# Mutating a helical minibinder against a guanylate cyclase domain

The starting design, an 85-residue minibinder, lay against a guanylate cyclase domain-containing protein from Nitrososphaerota, mainly through its fourth and fifth helices and a loop. All structures and outcomes described here were computed, not measured.

Target: MKQFVVIPRFEEKSTEVVYFEPRVVLIVKGESITWINRDSRVHNLTSGDANSSLPSPFFQTGSMLPGESTTVKIDSNQQSIPYYCSMHPSERGVIGIFPTKEDQMSETEKSKILDDVNLSTLDNPNQKILTRLQRQLDPAIIEYLSDPHASLIQNKVMTIVFWDISNFSRLTEMLKDHPELIAVFLNEYLGIAVPIIHEYGGIVDKFIGDGILAYFGFKERDYDGSIGATNATLAALKLKKSFQTFKQNWLGIWKTVTNFDIKIDVKCGINTGSVLVGLMGSEERDQFTVIGTHVNLASRLEGVVEADQIVISQYTKVKVAEKFNLETVRISDKIKAFEDILEYYIVLGSKN

Starting binder: MDFKKLVEEVEEKYNDKKKDIGEFLDKKLSKEEQKDFLKYLINEVAEIGYGNEEKSEELDVLNEMIEGLYEVNPEIFEEYDKERL

The binder's loop and helix 4 met the target around Gly292 to Arg300, while helix 5 covered the target's Leu152, Ile153, Leu276 and Met280. Throughout, positions up to 85 are the binder's and higher numbers the target's. Each candidate was made from the best design so far, the reference, and replaced it only if predicted to be better.

## Tyrosine 80 to leucine

Tyr80, in helix 5, rested on the target's Ile153 and Met280 and hydrogen-bonded to the Gly281 backbone. The mutation appeared to impair predicted binding. Leu80 made no lasting contact, probably because it lacked tyrosine's reach and hydroxyl.

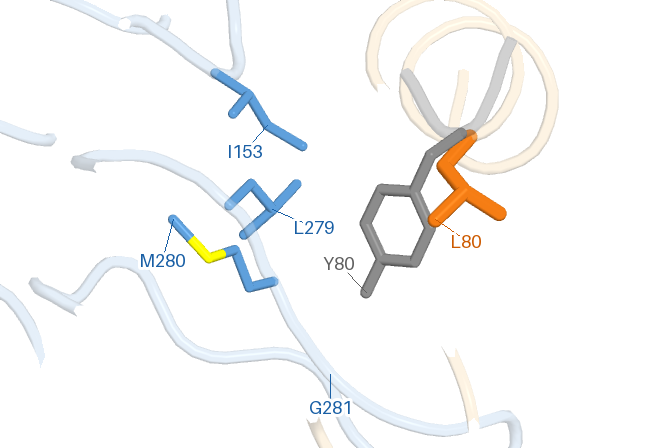
Tyrosine 80 to leucine near Ile153, Met280 and Gly281, with the old side chain gray, the new one orange and target residues blue. Each close-up shows one of several predicted models, with close polar atoms joined by dashes; the text goes by what most predictions agree on, which may be fewer bonds.

## Phenylalanine 77 to tyrosine, tyrosine 80 to methionine

Phe77, also in helix 5, lay against Leu276, with Tyr80 one turn along. Under these mutations, predicted affinity went down. Tyr77 kept Leu276 and added Ile153, but Met80 found no stable partner, again suggesting that hydrophobicity alone could not replace Tyr80.

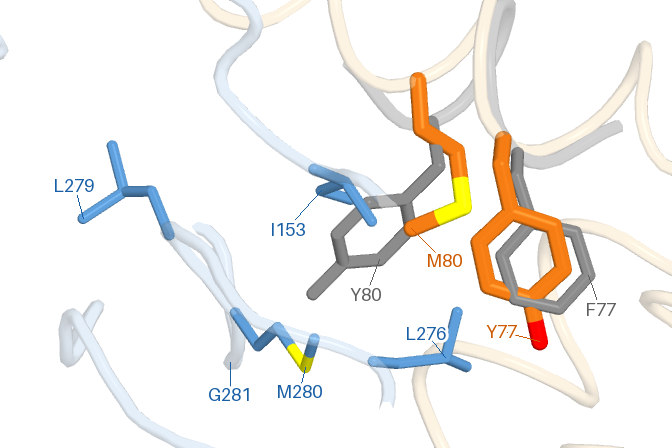
Phenylalanine 77 to tyrosine and tyrosine 80 to methionine, near Ile153, Leu276 and Met280.

## Glutamate 67 to aspartate, arginine 84 to glutamine

Glu67, in helix 4, lay over Gly292 and hydrogen-bonded to Thr293's backbone and side chain. Arg84, in helix 5, bonded to the Gly281 and Ser282 backbones and paired with Asp286. With both changed, modelled binding weakened sharply. No reliable pose emerged, so the cause could not be traced through contacts.

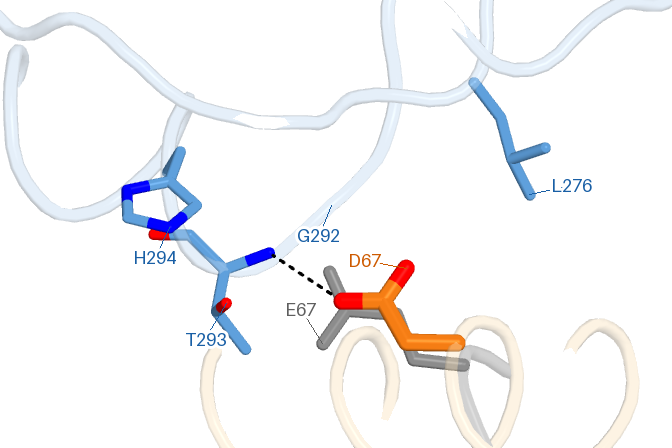
Glutamate 67 to aspartate, near Gly292, Thr293 and His294.

## Glutamate 57 to arginine, glutamate 67 to aspartate

Glu57, in helix 4, only grazed Arg300 and Lys336, while Glu67 held Thr293. Introduced together, the mutations compromised predicted affinity. Arg57 remained peripheral, and Asp67 kept the hydrogen bonds but lost the packing, plausibly through being shorter. This milder loss hinted that removing Arg84 had contributed to the previous result.

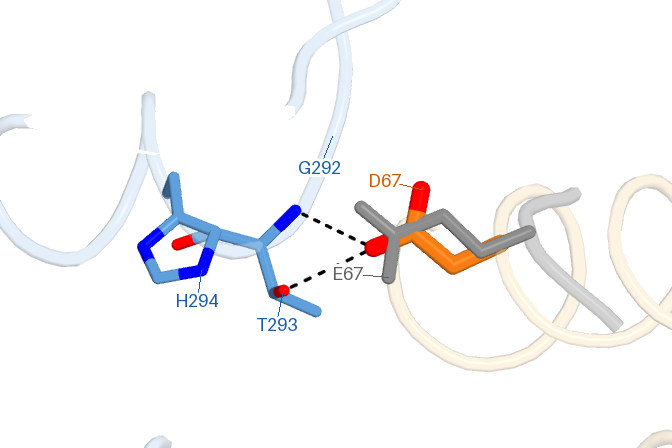
Glutamate 67 to aspartate, beside Gly292 and Thr293.

## Aspartate 60 to glutamate, glutamate 64 to phenylalanine

In helix 4, Asp60 bonded to Asn296, paired with Arg300 and touched Ala337; Glu64 brushed Thr293 and Ala337. The mutant looked about level with the reference in the model. Glu60 lost the salt bridge but bonded to the Phe338 backbone, and Phe64 met Thr293 and Phe338. Gains and losses may have cancelled.

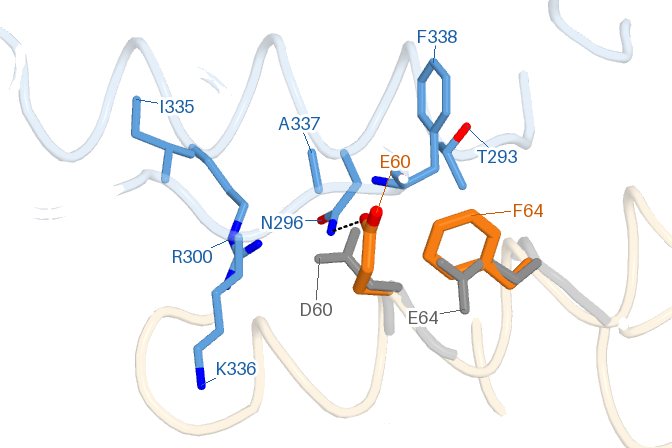
Aspartate 60 to glutamate and glutamate 64 to phenylalanine, near Thr293, Arg300 and Phe338.

## Leucine 85 to isoleucine

The binder's terminal Leu85 scarcely reached Leu152. The mutation appeared to have no effect on predicted binding. Ile85 settled against Leu152, but a similar side chain at the chain's end presumably changed little.

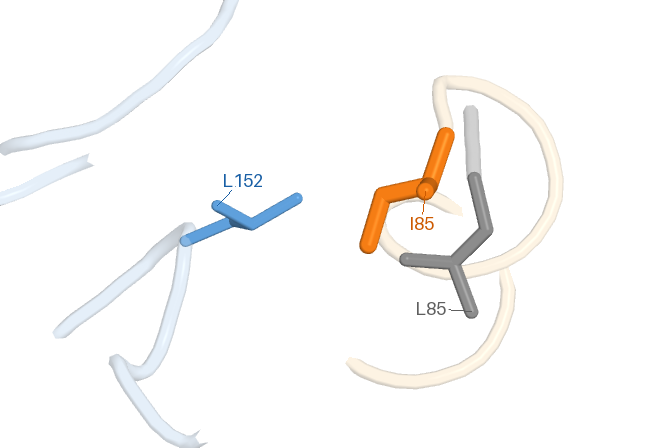
Leucine 85 to isoleucine, beside Leu152.

## Glutamate 57 to lysine, methionine 65 to serine

Glu57 skirted Arg300 and Lys336, and Met65, in the same helix, had no regular target partner. Under these mutations, predicted affinity went up, and the candidate became the reference. Neither new residue engaged the target appreciably. Elsewhere, the binder's Lys17 gained a salt bridge to Asp340, and Ser56 and Asp81 gained hydrogen bonds. The benefit seemed indirect and could not be assigned to either mutation.

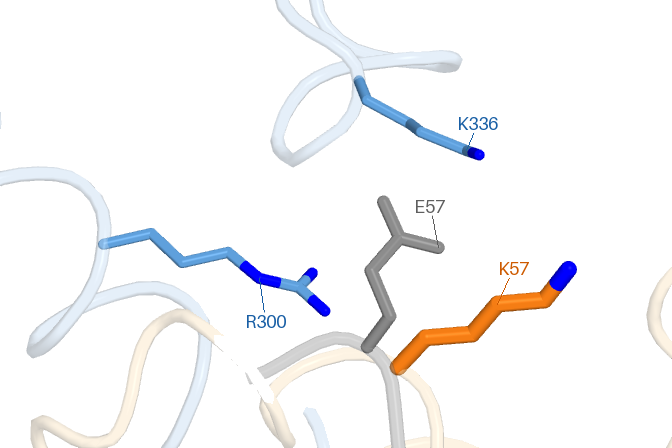
Glutamate 57 to lysine, near Arg300 and Lys336.

## Lysine 17 to leucine

Lys17, in a binder loop, now paired with Asp340. With leucine there, modelled binding weakened. Leu17 had no persistent contact, and Ser56 lost its backbone bond to Arg300. The charge pair had probably been useful.

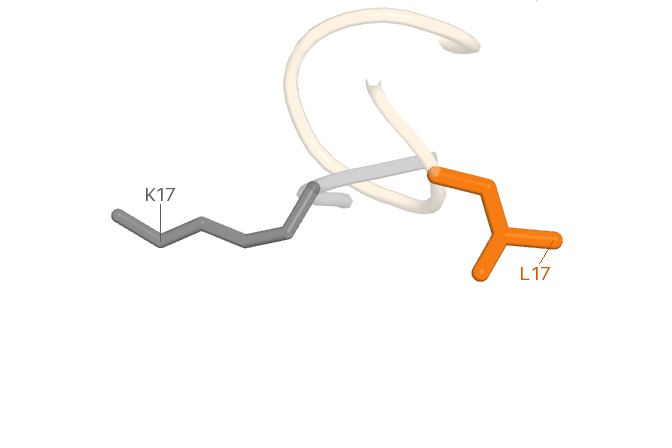
Lysine 17 to leucine, with the old binder laid onto the new pose and no target residue close enough to draw.

## Tyrosine 50 to lysine, glutamate 67 to alanine

Tyr50, in the loop before helix 4, nestled against Phe162, Val295 and Asn296 and bonded to the Val290 backbone; Glu67 gripped Thr293. Introduced together, the mutations severely compromised predicted affinity. Lys50 shifted toward Leu213, Thr289 and Val290, close to the like-charged Lys206, while Ala67 fell out of contact. Repulsion and lost hydrogen bonds probably both contributed.

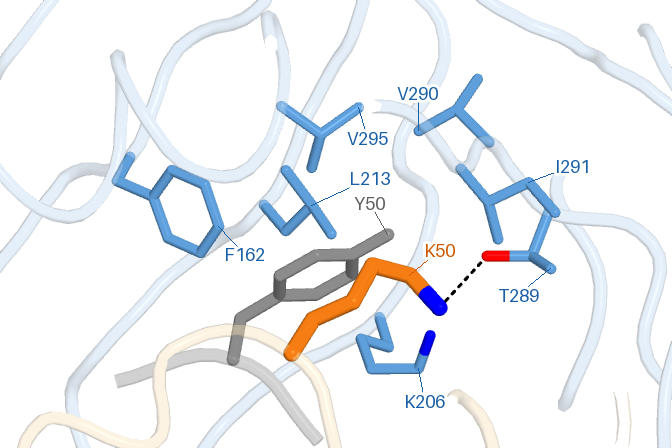
Tyrosine 50 to lysine, near Phe162, Lys206, Thr289 and Val295.

## Glutamate 64 to glycine, tyrosine 80 to histidine

Glu64 leaned on Thr293 in this reference, and Tyr80 still spanned Ile153, Met280 and Gly281. The mutant looked like a step backward in the model. Both new residues made only glancing contact, and the Lys17 salt bridge disappeared. Histidine was perhaps too short, and glycine may have loosened helix 4.

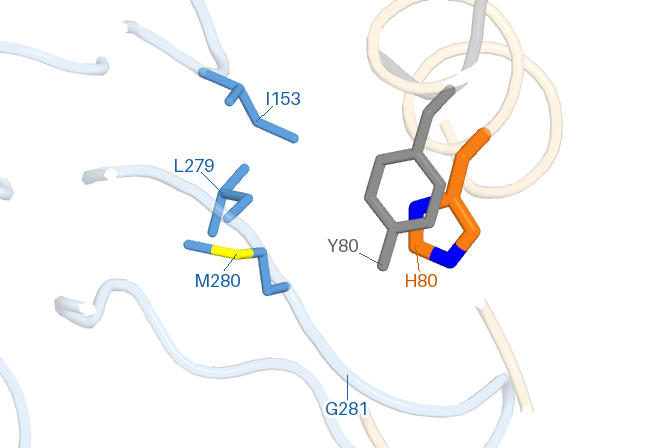
Tyrosine 80 to histidine, near Ile153, Met280 and Gly281.

## Isoleucine 42 to leucine, glutamate 47 to glutamine

In helix 3, Ile42 touched Met280 and Gly281, whereas Glu47 had no settled contact. The pair appeared to leave predicted binding unchanged. Leu42 kept Met280 and Gln47 stayed unengaged, as might be expected of conservative changes.

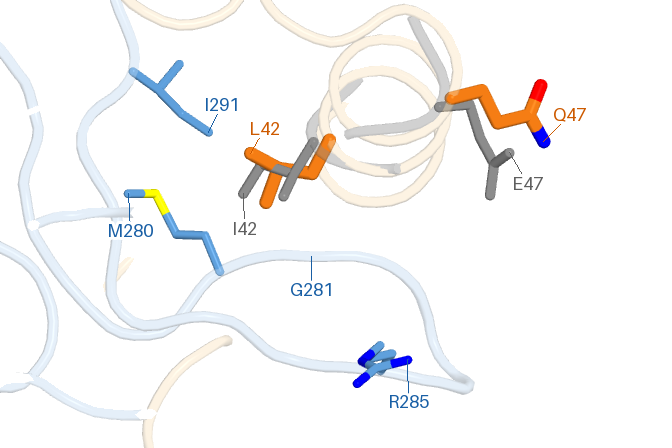
Isoleucine 42 to leucine and glutamate 47 to glutamine, with Met280, Gly281 and Ile291.

## Glycine 51 to serine, isoleucine 66 to leucine

The loop's Gly51 bonded through its backbone to Ser299, and Ile66, in helix 4, lightly touched Leu276 and Ile291. Under these mutations, predicted affinity went down. The Ser299 bond passed from position 51 to Tyr50, Tyr80 lost Met280, and Leu66 remained marginal. The loop may have needed glycine's conformational freedom, although that mutation was not tested alone.

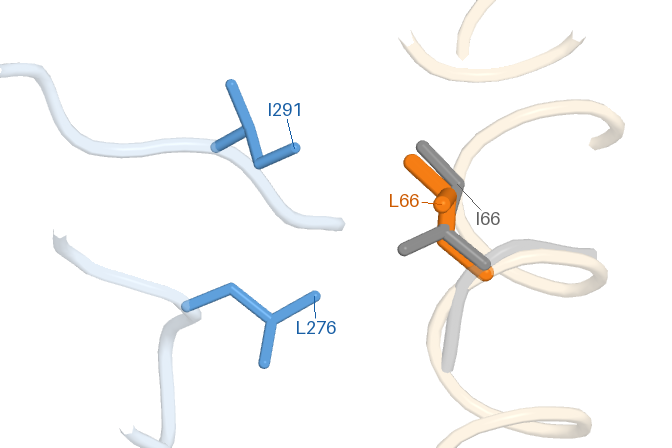
Isoleucine 66 to leucine, near Leu276 and Ile291.

## Aspartate 81 to alanine

Asp81, in helix 5, lay against Leu152 and Ile153 and hydrogen-bonded to their backbones. With alanine, modelled binding improved, and the mutation was carried forward. Ala81 kept the packing without the bonds, while the binder's Asn43 engaged Ser282 and Glu283, and Leu85 reached Leu279. A small, helix-favoring residue probably suited this nonpolar patch better than a carboxylate, which is costly to strip of water.

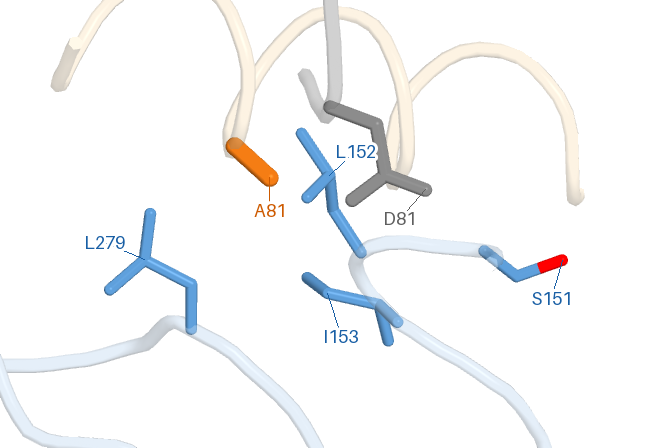
Aspartate 81 to alanine, beside Leu152 and Ile153.

## Glutamate 67 to proline, tyrosine 70 to valine

Glu67 still bonded to Thr293, and Tyr70, a turn further along helix 4, covered Asn155 and Leu276. Introduced together, the mutations greatly compromised predicted affinity. Pro67 lost contact and Val70 retained only Leu276. Proline may also have distorted the helix.

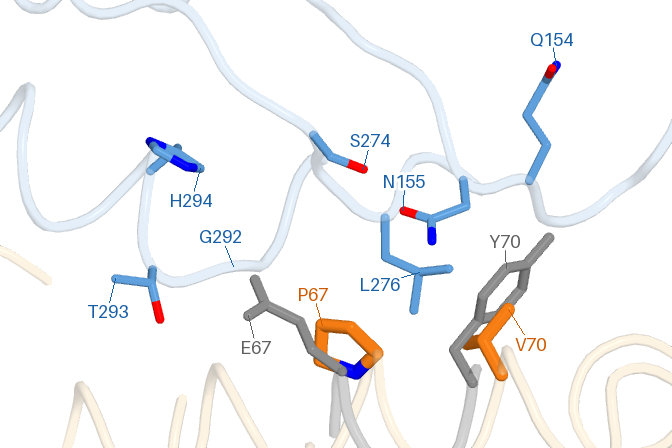
Glutamate 67 to proline and tyrosine 70 to valine, near Asn155, Leu276 and Thr293.

## Glutamate 32 to lysine, asparagine 63 to aspartate

Glu32, in helix 3, made no consistent target contact. Asn63, in helix 4, sat on Gly292 and Thr293 and bonded to the Gly292 backbone. The mutant looked like an improvement in the model and became the reference. Lys32 stayed unengaged, Asp63 kept the packing without the bond, and Tyr50 added Ile291. These contacts did not clearly explain the gain, though a negative charge may suit the start of the target helix at Thr293.

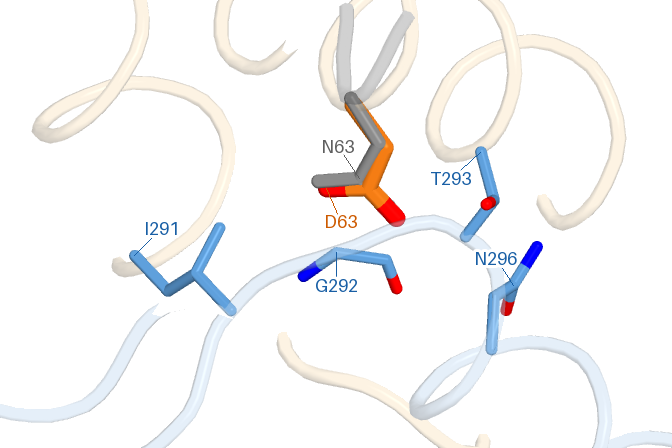
Asparagine 63 to aspartate, near Gly292, Thr293 and Asn296.

## Tyrosine 50 to leucine, leucine 85 to tryptophan

Tyr50 now contacted Phe162, Ile291, Val295 and Asn296 and bonded to the Gly292 backbone; Leu85 touched Leu279. The pair appeared to impair predicted binding. Leu50 retained only Val295, and Gly51 lost Ser299. Trp85 added Leu145 and Leu152, which seemingly could not offset the poorer fit of the loop.

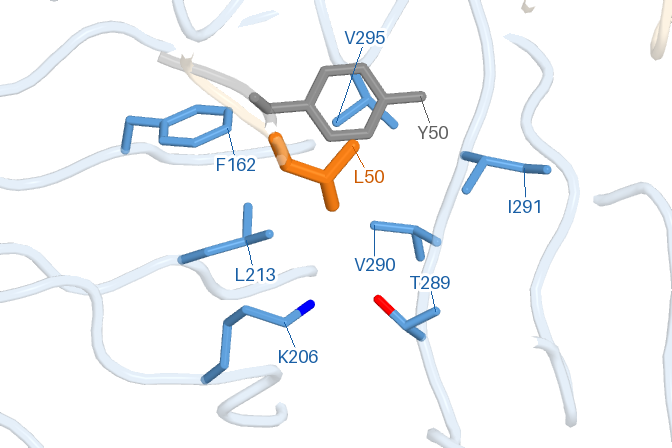
Tyrosine 50 to leucine, near Phe162, Ile291 and Val295.

## Tyrosine 14 to proline, leucine 59 to proline

Tyr14, in helix 1, had no sustained target contact, and Leu59, in helix 4, rested on Asn296. Under these mutations, predicted affinity went down. Pro14 stayed unengaged, Pro59 merely grazed Arg300, and Ser56 lost bonds to Asn296 and Arg300. Either proline could have disturbed its helix.

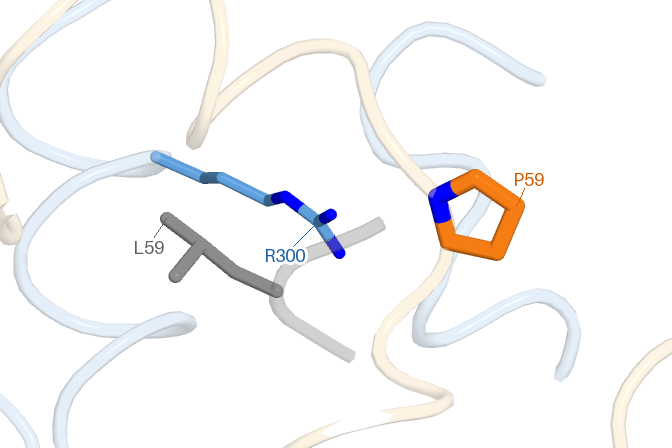
Leucine 59 to proline near Arg300, with the old binder laid onto the new pose.

## The final design and what the target wants

The best design carried glutamate 32 to lysine, glutamate 57 to lysine, asparagine 63 to aspartate, methionine 65 to serine and aspartate 81 to alanine. It was predicted to bind far better than the start, with a confidently modelled interface.

Final binder: MDFKKLVEEVEEKYNDKKKDIGEFLDKKLSKKEQKDFLKYLINEVAEIGYGNEEKSKELDVLDESIEGLYEVNPEIFEEYAKERL

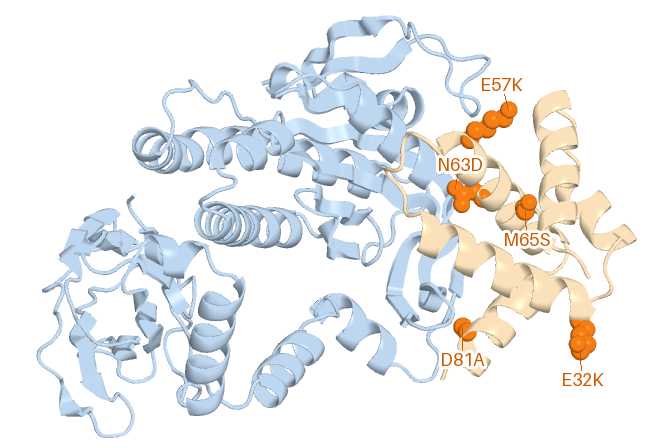
The final complex, with the target pale blue, the binder pale orange and side chains that differ from the start as orange spheres.

The predictions favored tyrosines at binder positions 50 and 80, each combining broad packing with a hydrogen bond to the target backbone, and a glutamate at 67 long enough to both cover and bond to Thr293. On less direct evidence, they favored glycine at 51, leucine at 59, an aromatic residue at 70, and arginine at 84 opposite Asp286. The binder's Ser56 and Asp60 supplied polar partners for Asn296 and Arg300.

The clearest single-mutation preferences, besides Tyr80, were alanine over aspartate at 81, against the target's Leu152 and Ile153, and lysine over leucine at 17. Conservative changes at 42, 47 and 85 were tolerated. The predictions argued against shrinking the interface tyrosines or Glu67, placing a positive charge near the target's Lys206, and putting proline into the binding helix.